# Tuning a nanobody against the flagellar assembly factor FliW

The target is the flagellar assembly factor FliW from a Thermoleophilia bacterium, and the binder is a nanobody. Every structure and outcome here is a computed prediction, and none has been tested in the lab.

Target sequence: MTTIQVESTRFGPFDVESEIVLHFPQGMIGFPRQSDYVLIKQRDDSVFLWLHSTTDASLAFPVVLPWAFYWDYEVKLSDDDLGSIEVLNASQISILCVVNVGSDVRQGTINLFSPIVINNDNRTAKQVINTADGYSTRDRLFKAAGDPTPVAMHEGESRNVAILTQAA

Starting nanobody: QVQLVESGGGLVQPGGSLRLSCAASGFTFSDYNMNWYRQVPGQGLEWVTSILVTGSTNYADSVKGRFTVSRDNPKSTVSLQMNSLKPEDTGVYYCMARSVLLYNLKHWGQGTQVTVSS

Structure prediction before any mutation:
């Protein structure tokens, strides 16, 4: 069991076990040379996560589980994409989507066009193009105006970082 | 062992009400969106309603305003209150749990019969 220290301009330094590190062989879109990330959650009751680089202290993406917001979200994954992260069956996979959230979380957007696919068995991940119709990089985060507003990311609460481990 | 068990079905007159319940076990209930589907005679399986992990609800147009879905995470149950029932609501109602963590992981119940007839 090996622990690594992650530097963060947002959260200060924190330790993670090396087993929870996600490896992006091709990086995130726009960041091809940053390949190792961890998922962290500021609050146990938040649906928002940070995908934080382990090597660039300023680089993190706010992400969500898309089915928490879009119950009917459809993802079409190519054999090439699944092969590149060694997926053998769908039960290995989790999906995350990058969000853009400002001070008013109700005005936030979600990138349903380029989801992140995680192979939970080997901890590799890839940002892919979703070939299903009707999704954009800036869809509304909340589909209906009356939906409950979950606890959003909050700038004043970043000091207490919880490390999220994906289910096996 | 994963299990979803529906209850509360039965025979009711048009305009009546029923409350269905689905008891879940064998998985972390709070990580799943909960859904109701129905198999209507002569038609395929029809989505009725969903309640998300966030508490957000969605309804098919045919039941909007008449049906109310709710969940009780501590008890691992989802309920469907059905009011102003019509003969068209007759069918077998299935509870379905869909993981928000794992891609395409779903669990189905065995179904409960609802019959709306005078």
């Amino acid at each position: 069991m090996t622990t690594i220290q992650v530097e963060s301009t947002r959260f200060g330094p924190f330790d993670v076990e090396s087993e929870i590190v996600l490896h992006f062989p091709q990086g995130m879109i726009g960041f091809p040379r940053q390949s190792d990330y961890v998922l962290i959650k500021q609050r146990d009751d938040s649906v928002f996560l940070w995908l934080h680089s382990t090597t660039d202290a300023s680089l993190a993406f706010p992400v969500v589980l898309p089915w928490a917001f879009y119950w009917d979200y459809e993802v079409k994954l190519s054999d090439d994409d699944l092969g590149s992260i060694e997926v053998l069956n769908a039960s290995q996979i989790s999906i995350l989507c990058v969000v853009n959230v400002g001070s008013d979380v109700r005005q936030g957007t979600i990138n349903l066009f380029s989801p992140i696919v995680i192979n939970n068995d080997n901890r590799t991940a890839k940002q892919v193009i979703n070939t299903a119709d009707g999704y954009s990089t800036r869809d509304r985060l909340f589909k209906a105006a009356g939906d409950p507003t979950p606890v959003a990311m909050h700038e004043g609460e970043s000091r207490n970082v919880a490390i999220l481990t994906q289910a096996a | 062992q994963v299990q979803l068990v529906e209850s509360g079905g039965g025979l009711v007159q048009p305009g009546g009400s029923l409350r269905l319940s689905c008891a879940a076990s064998g998985f972390t209930f709070s990580d799943y969106n909960m859904n109701w589907y129905r198999q209507v005679p002569g038609q395929g399986l029809e989505w009725v309603t969903s309640i998300l992990v966030t508490g957000s609800t969605n309804y098919a147009d045919s039941v909007k305003g008449r049906f109310t879905v709710s969940r009780d995470n501590p008890k691992s149950t989802v309920s469907l209150q059905m009011n102003s029932l019509k003969p068209e609501d007759t069918g077998v109602y299935y509870c379905m749990a869909r993981s928000v963590l794992l891609y395409n992981l779903k669990h189905w119940g065995q179904g409960t019969q609802v019959t709306v007839s005078s």

Residues are numbered sequentially along each chain, without an antibody numbering scheme.

The starting design sits on a largely hydrophobic patch around a target helix bearing Trp67, Ala68 and Phe69. From the nanobody's CDR3, Val100 rests on Trp67, while Leu101 meets Leu65 and hydrogen-bonds through its backbone to Ser94. Tyr103, in the same loop, lies against the target's Trp67, Ala90 and Ile93, with hydrogen bonds to the backbones of Val75 and Ile93.

In CDR2, Leu52 covers the target's Phe69 and Trp71, Val53 and Thr54 lean on Ala68, and Ser56 hydrogen-bonds to Asp147. The binder's Asn58 and framework Trp47 also touch Trp71, and Asn33 in CDR1 hydrogen-bonds to the backbone of Trp67. Each step applies mutations to the incumbent, the best design so far.

Step 1. S56D in CDR2 comes with R98G in CDR3, and predicted affinity falls sharply. The mutant cannot be placed reliably on the target, so there are no new contacts to read. Aspartate would put a negative charge beside the target's Asp147, where serine made a hydrogen bond. Arg98 only grazed the target's Trp71, but glycine could loosen CDR3. Either might be responsible, and the starting design stays.

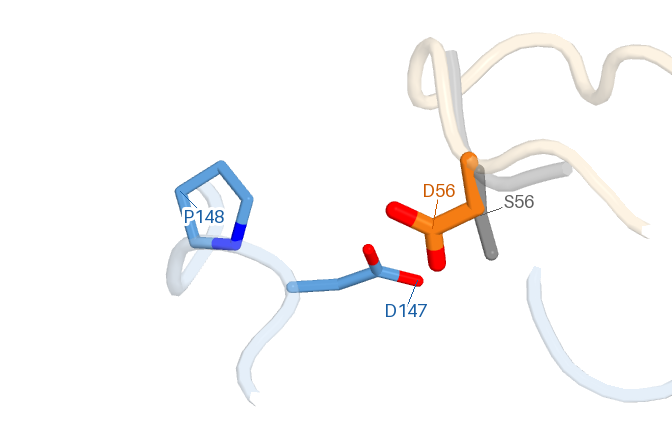
S56D beside target Asp147 and Pro148, with the old side chain in gray, the new one in orange and target residues in blue. Each close-up shows one of several predicted models, with close polar atoms joined by dashes; some don't hold up in repeat predictions, and the text doesn't count them.

Step 2. With S30R in CDR1 and V100I in CDR3, predicted affinity rises. Ser30 had no lasting contact, whereas arginine reaches the backbone of the target's Asp44 with a hydrogen bond. Isoleucine, one carbon larger than valine, keeps the target's Trp67 and adds Leu65 and Ala68, plausibly filling the hydrophobic patch better. The binder's Asn58 also gains a hydrogen bond to Trp71. The credit cannot be divided, and both mutations enter the incumbent.

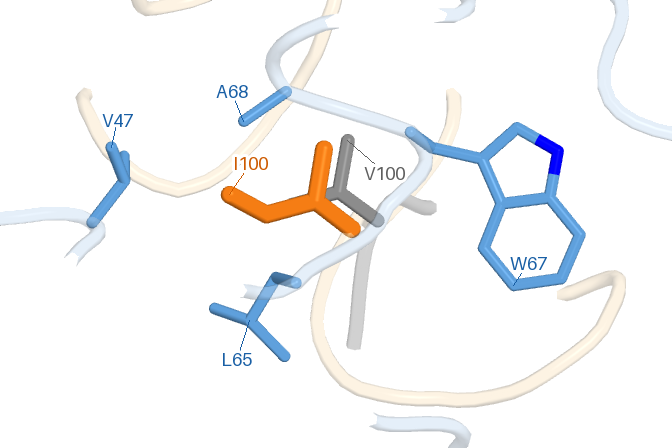
V100I among target Val47, Leu65, Trp67 and Ala68.

Step 3. The predicted effect of T54I in CDR2 and L102I in CDR3 is positive. Thr54 met only the target's Ala68, but isoleucine also reaches Val47, Phe69 and Pro150, nonpolar neighbours that should suit a hydrocarbon better than a hydroxyl. At binder position 102, faint contacts with Ser91, Ile93, Ser94 and Asn120 give way to firmer packing against Ser91. Either change could contribute, and both are carried forward.

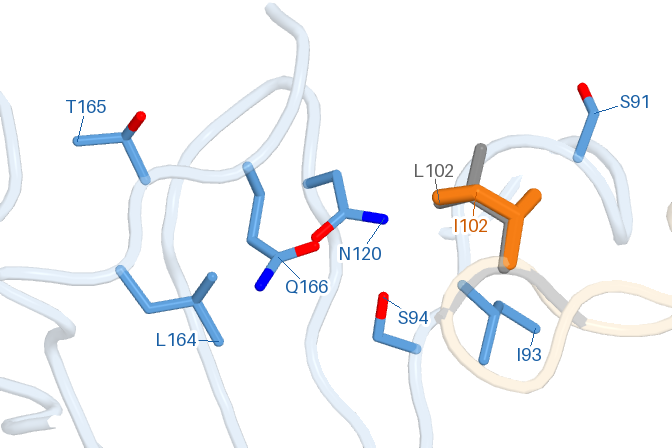
L102I near target Ser91, Ile93, Ser94 and Asn120.

Step 4. A design with V53Y in CDR2 and I102S in CDR3 is far inferior by the score. No dependable binding arrangement emerges, so any explanation rests on the old contacts. Tyrosine may be too bulky where valine met the target's Ala68, and serine gives up much of the surface that lay against Ser91. Neither mutation is kept.

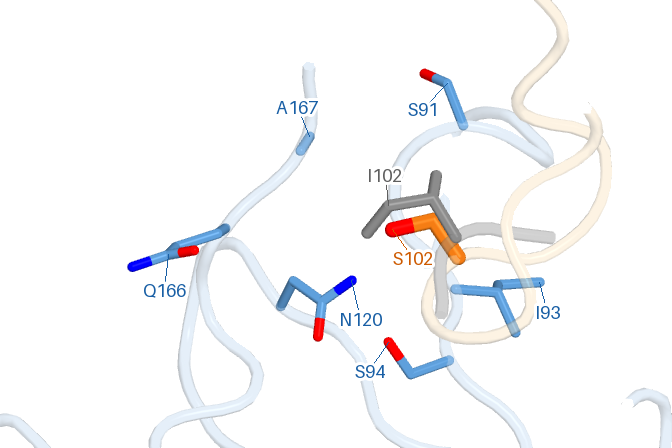
I102S with target Ser91, Ile93, Ser94 and Gln166.

Step 5. N58H, alone in CDR2, leaves predicted affinity essentially unchanged. Histidine lies against the target's Trp71 as asparagine did, while the binder's Ser56 loses its hydrogen bond to Asp147. A ring apparently offers no net advantage over an amide here, and the incumbent keeps Asn58.

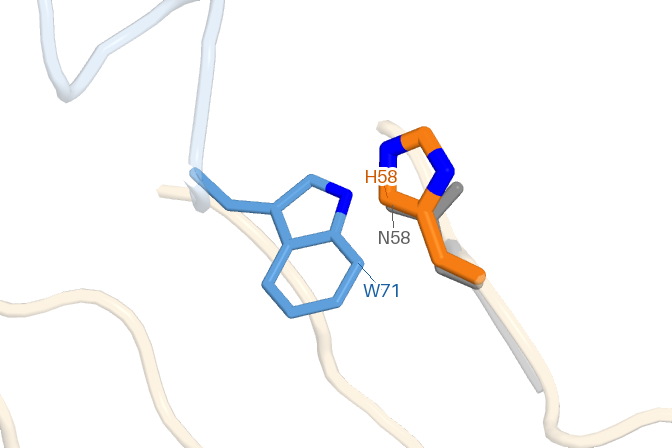
N58H next to target Trp71.

Step 6. Together, I54T and N58S in CDR2 are expected to reduce affinity. Threonine retreats to the target's Ala68, giving up Val47, Phe69 and Pro150, and the shorter serine only skims Trp71. Both changes remove packing, which probably explains the loss, though their shares are unknown. The incumbent stands.

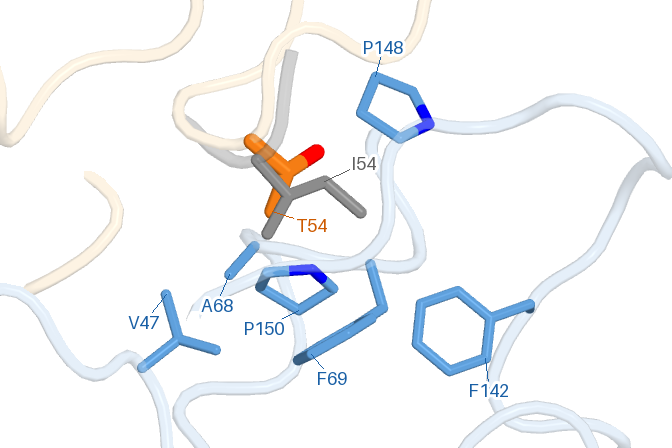
I54T facing target Val47, Ala68, Phe69 and Pro150.

Step 7. S50N, at the start of CDR2, raises predicted affinity. Serine had no consistent partner, and asparagine just brushes the target's Trp71. Meanwhile, the binder's Leu52 loses contact with Phe69. The gain belongs to this single mutation, but the contacts do not explain it. Asn50 joins the incumbent.

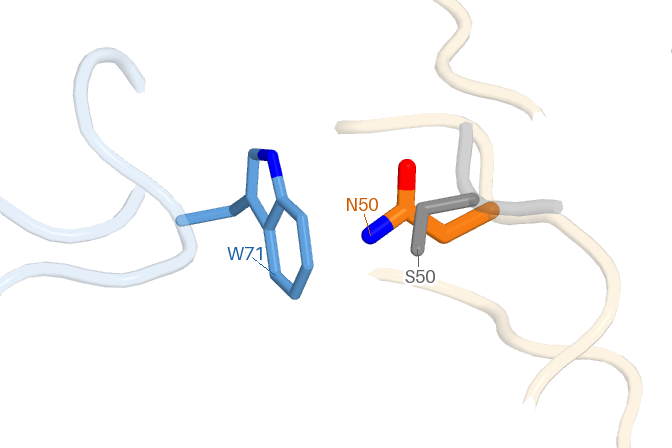
S50N alongside target Trp71.

Step 8. R30S in CDR1 and N50S in CDR2 restore the original serines, and the predicted effect is negative. Arg30, by now only glancing off the target's Asp44 and Asp45, gives way to a residue with no persistent contact. Position 50 stays at the fringe of Trp71, and the binder's Leu52 regains Phe69. Undoing step 7 could be enough to account for the drop, so the arginine's own value remains uncertain. Both reversions are discarded.

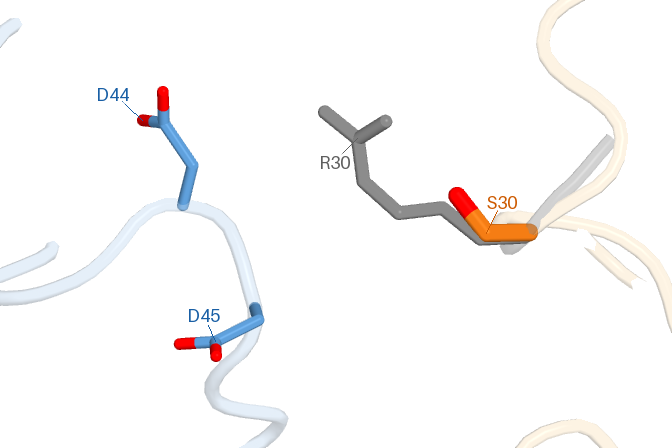
R30S near target Asp44 and Asp45.

Step 9. When I100H and I102M enter CDR3, predicted affinity falls steeply. Histidine touches the same target residues as isoleucine, Leu65, Trp67 and Ala68, but burying its polar nitrogens there may be costly. Methionine trades the target's Ser91 and Ala168 for Gln166, and the binder's Asn58 comes away from Trp71. The cause is not isolated, and the incumbent retains both isoleucines.

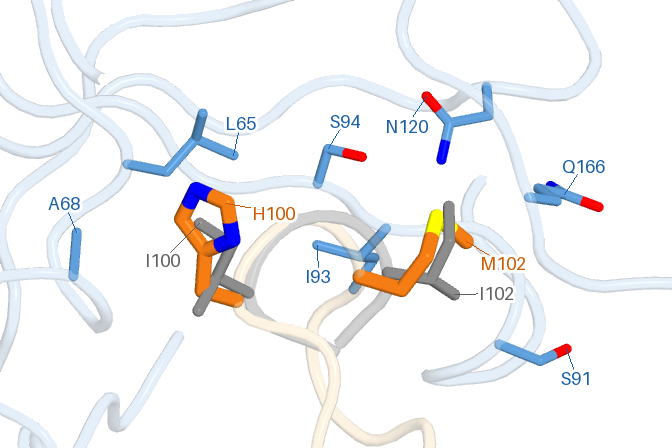
I102M and I100H with target Leu65, Ala68, Ser91 and Gln166.

Step 10. G55R in CDR2 plus I102N in CDR3 is inferior by the score. Arginine settles against the target's Pro148, which glycine hardly reached, and the binder's Ile54 picks up Phe142. However, Asn102 loses the target's Ala168 and keeps only a faint touch on Ser91. The binder's Leu101 also loses its backbone hydrogen bond to Ser94, Tyr103 leaves Ala90, and Asn58 leaves Trp71. These losses, mostly in CDR3, seem to outweigh the gains, and the pair is dropped.

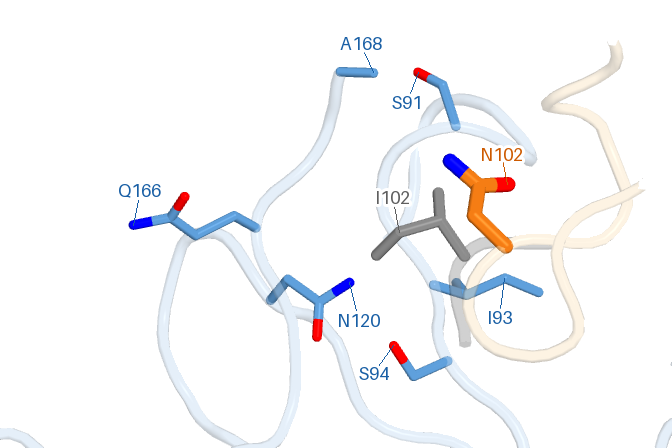
I102N among target Ser91, Ile93, Ser94 and Ala168.

Step 11. Combining N50Y and I54L in CDR2 lowers predicted affinity. Tyrosine turns a marginal contact with the target's Trp71 into packing and a hydrogen bond, while leucine keeps all of isoleucine's partners. Yet the nanobody shifts: its Trp47 and Asn58 part from Trp71, and Ser56 no longer nestles against Asp147. The large ring may win its contacts by displacing its neighbours, although leucine's different branching could also matter. The incumbent is unchanged.

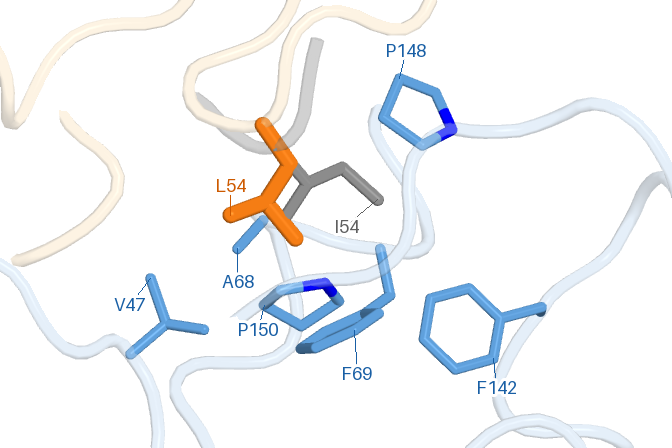
I54L beside target Val47, Ala68, Phe69 and Pro150.

Step 12. N33S in CDR1 and S56T in CDR2 have a negative predicted effect. Threonine preserves both the packing and the hydrogen bond with the target's Asp147. Ser33, however, loses asparagine's bond to the backbone of Trp67, presumably because it is too short. That makes N33S the likelier cause, though it is not tested alone. Neither is adopted.

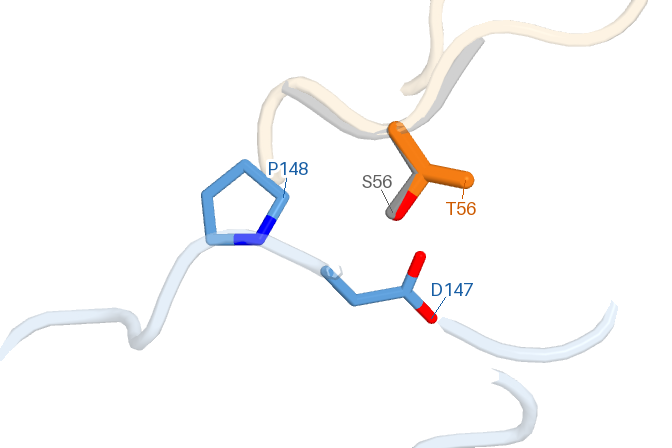
S56T next to target Asp147 and Pro148.

Step 13. With S56A in CDR2 and I100L in CDR3, the design is about level with the incumbent by the score. Alanine still touches the target's Asp147 but cannot make serine's hydrogen bond, and leucine covers Leu65, Trp67 and Ala68 as isoleucine did. Unless the changes offset each other, that bond adds little and position 100 accepts either aliphatic shape. The incumbent stays.

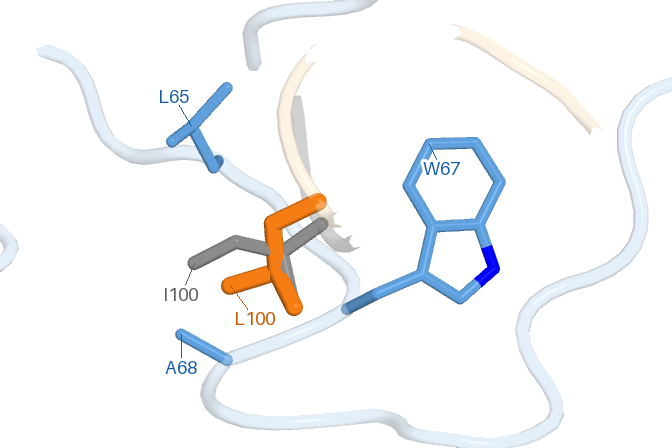
I100L against target Leu65, Trp67 and Ala68.

Step 14. V53K, a single mutation in CDR2, is expected to reduce affinity greatly. Lysine gives up valine's contact with the target's Ala68, instead running along Val47 and hydrogen-bonding to the backbone of Asp45. The new bond probably cannot repay the lost fit against the helix and the cost of bringing a charge near nonpolar surface. Val53 remains.

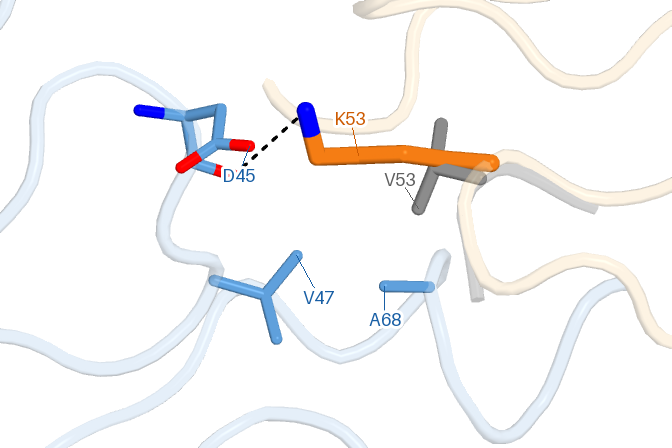
V53K with target Asp45, Val47 and Ala68.

Step 15. After L52T and S56D in CDR2, predicted affinity holds roughly steady. Leucine lay against the target's Trp71, whereas threonine only grazes it and Ala68. The binder's Asn50 now meets Trp71 more firmly, perhaps compensating. Aspartate loses serine's hold on Asp147, as like charges might. Its tolerance here points toward R98G as the trouble in step 1, although the surrounding sequence differs. These mutations are not kept.

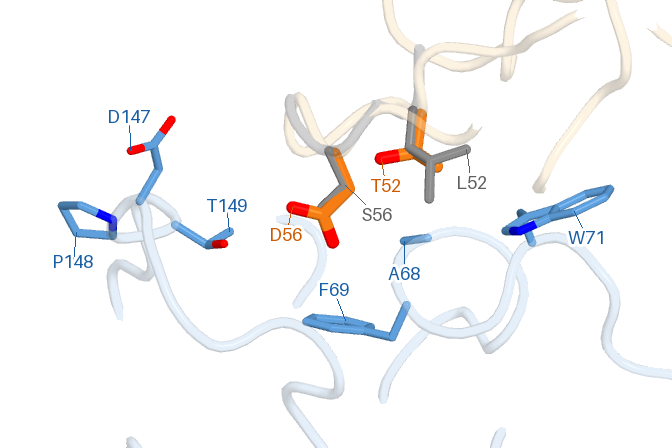
L52T and S56D near target Ala68, Phe69, Trp71 and Asp147.

The best design overall is the incumbent from step 7, carrying S30R, S50N, T54I, V100I and L102I. It is far superior to the start by the score, and its interface is predicted with confidence.

Final nanobody: QVQLVESGGGLVQPGGSLRLSCAASGFTFRDYNMNWYRQVPGQGLEWVTNILVIGSTNYADSVKGRFTVSRDNPKSTVSLQMNSLKPEDTGVYYCMARSILIYNLKHWGQGTQVTVSS

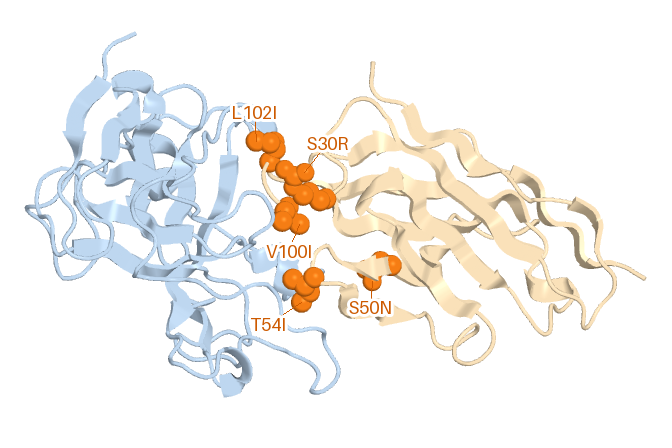
The final complex, with the target in pale blue, the binder in pale orange and side chains that differ from the start as orange spheres.

Against FliW, the predictions favor aliphatic side chains around the target's Trp67 and Ala68. On the binder, that means a compact valine at 53, isoleucine at 54 reaching toward Val47, Phe69 and Pro150, and isoleucine or leucine at 100. The binder's Leu101, Ile102 and Tyr103 extend the interface along the target's Ala90 to Ser94, with backbone hydrogen bonds to its strand. Every design that replaces Ile102 fares worse, though always alongside another mutation.

Among the binder's polar residues, the predictions favor asparagine at 33 for the target's Trp67 backbone, and asparagine at 50 near Trp71, which the binder's Trp47, Leu52 and Asn58 also flank. Histidine serves about as well at 58, position 56 looks permissive, and Arg30 has no separately demonstrated benefit.

The predictions argue most directly against lysine at 53. Paired mutations also cast doubt on tyrosine at 50 or 53, serine at 33 or 58, glycine at 98, and polar residues at 54, 100 or 102. They do not favor a new hydrogen bond that comes at the expense of existing packing.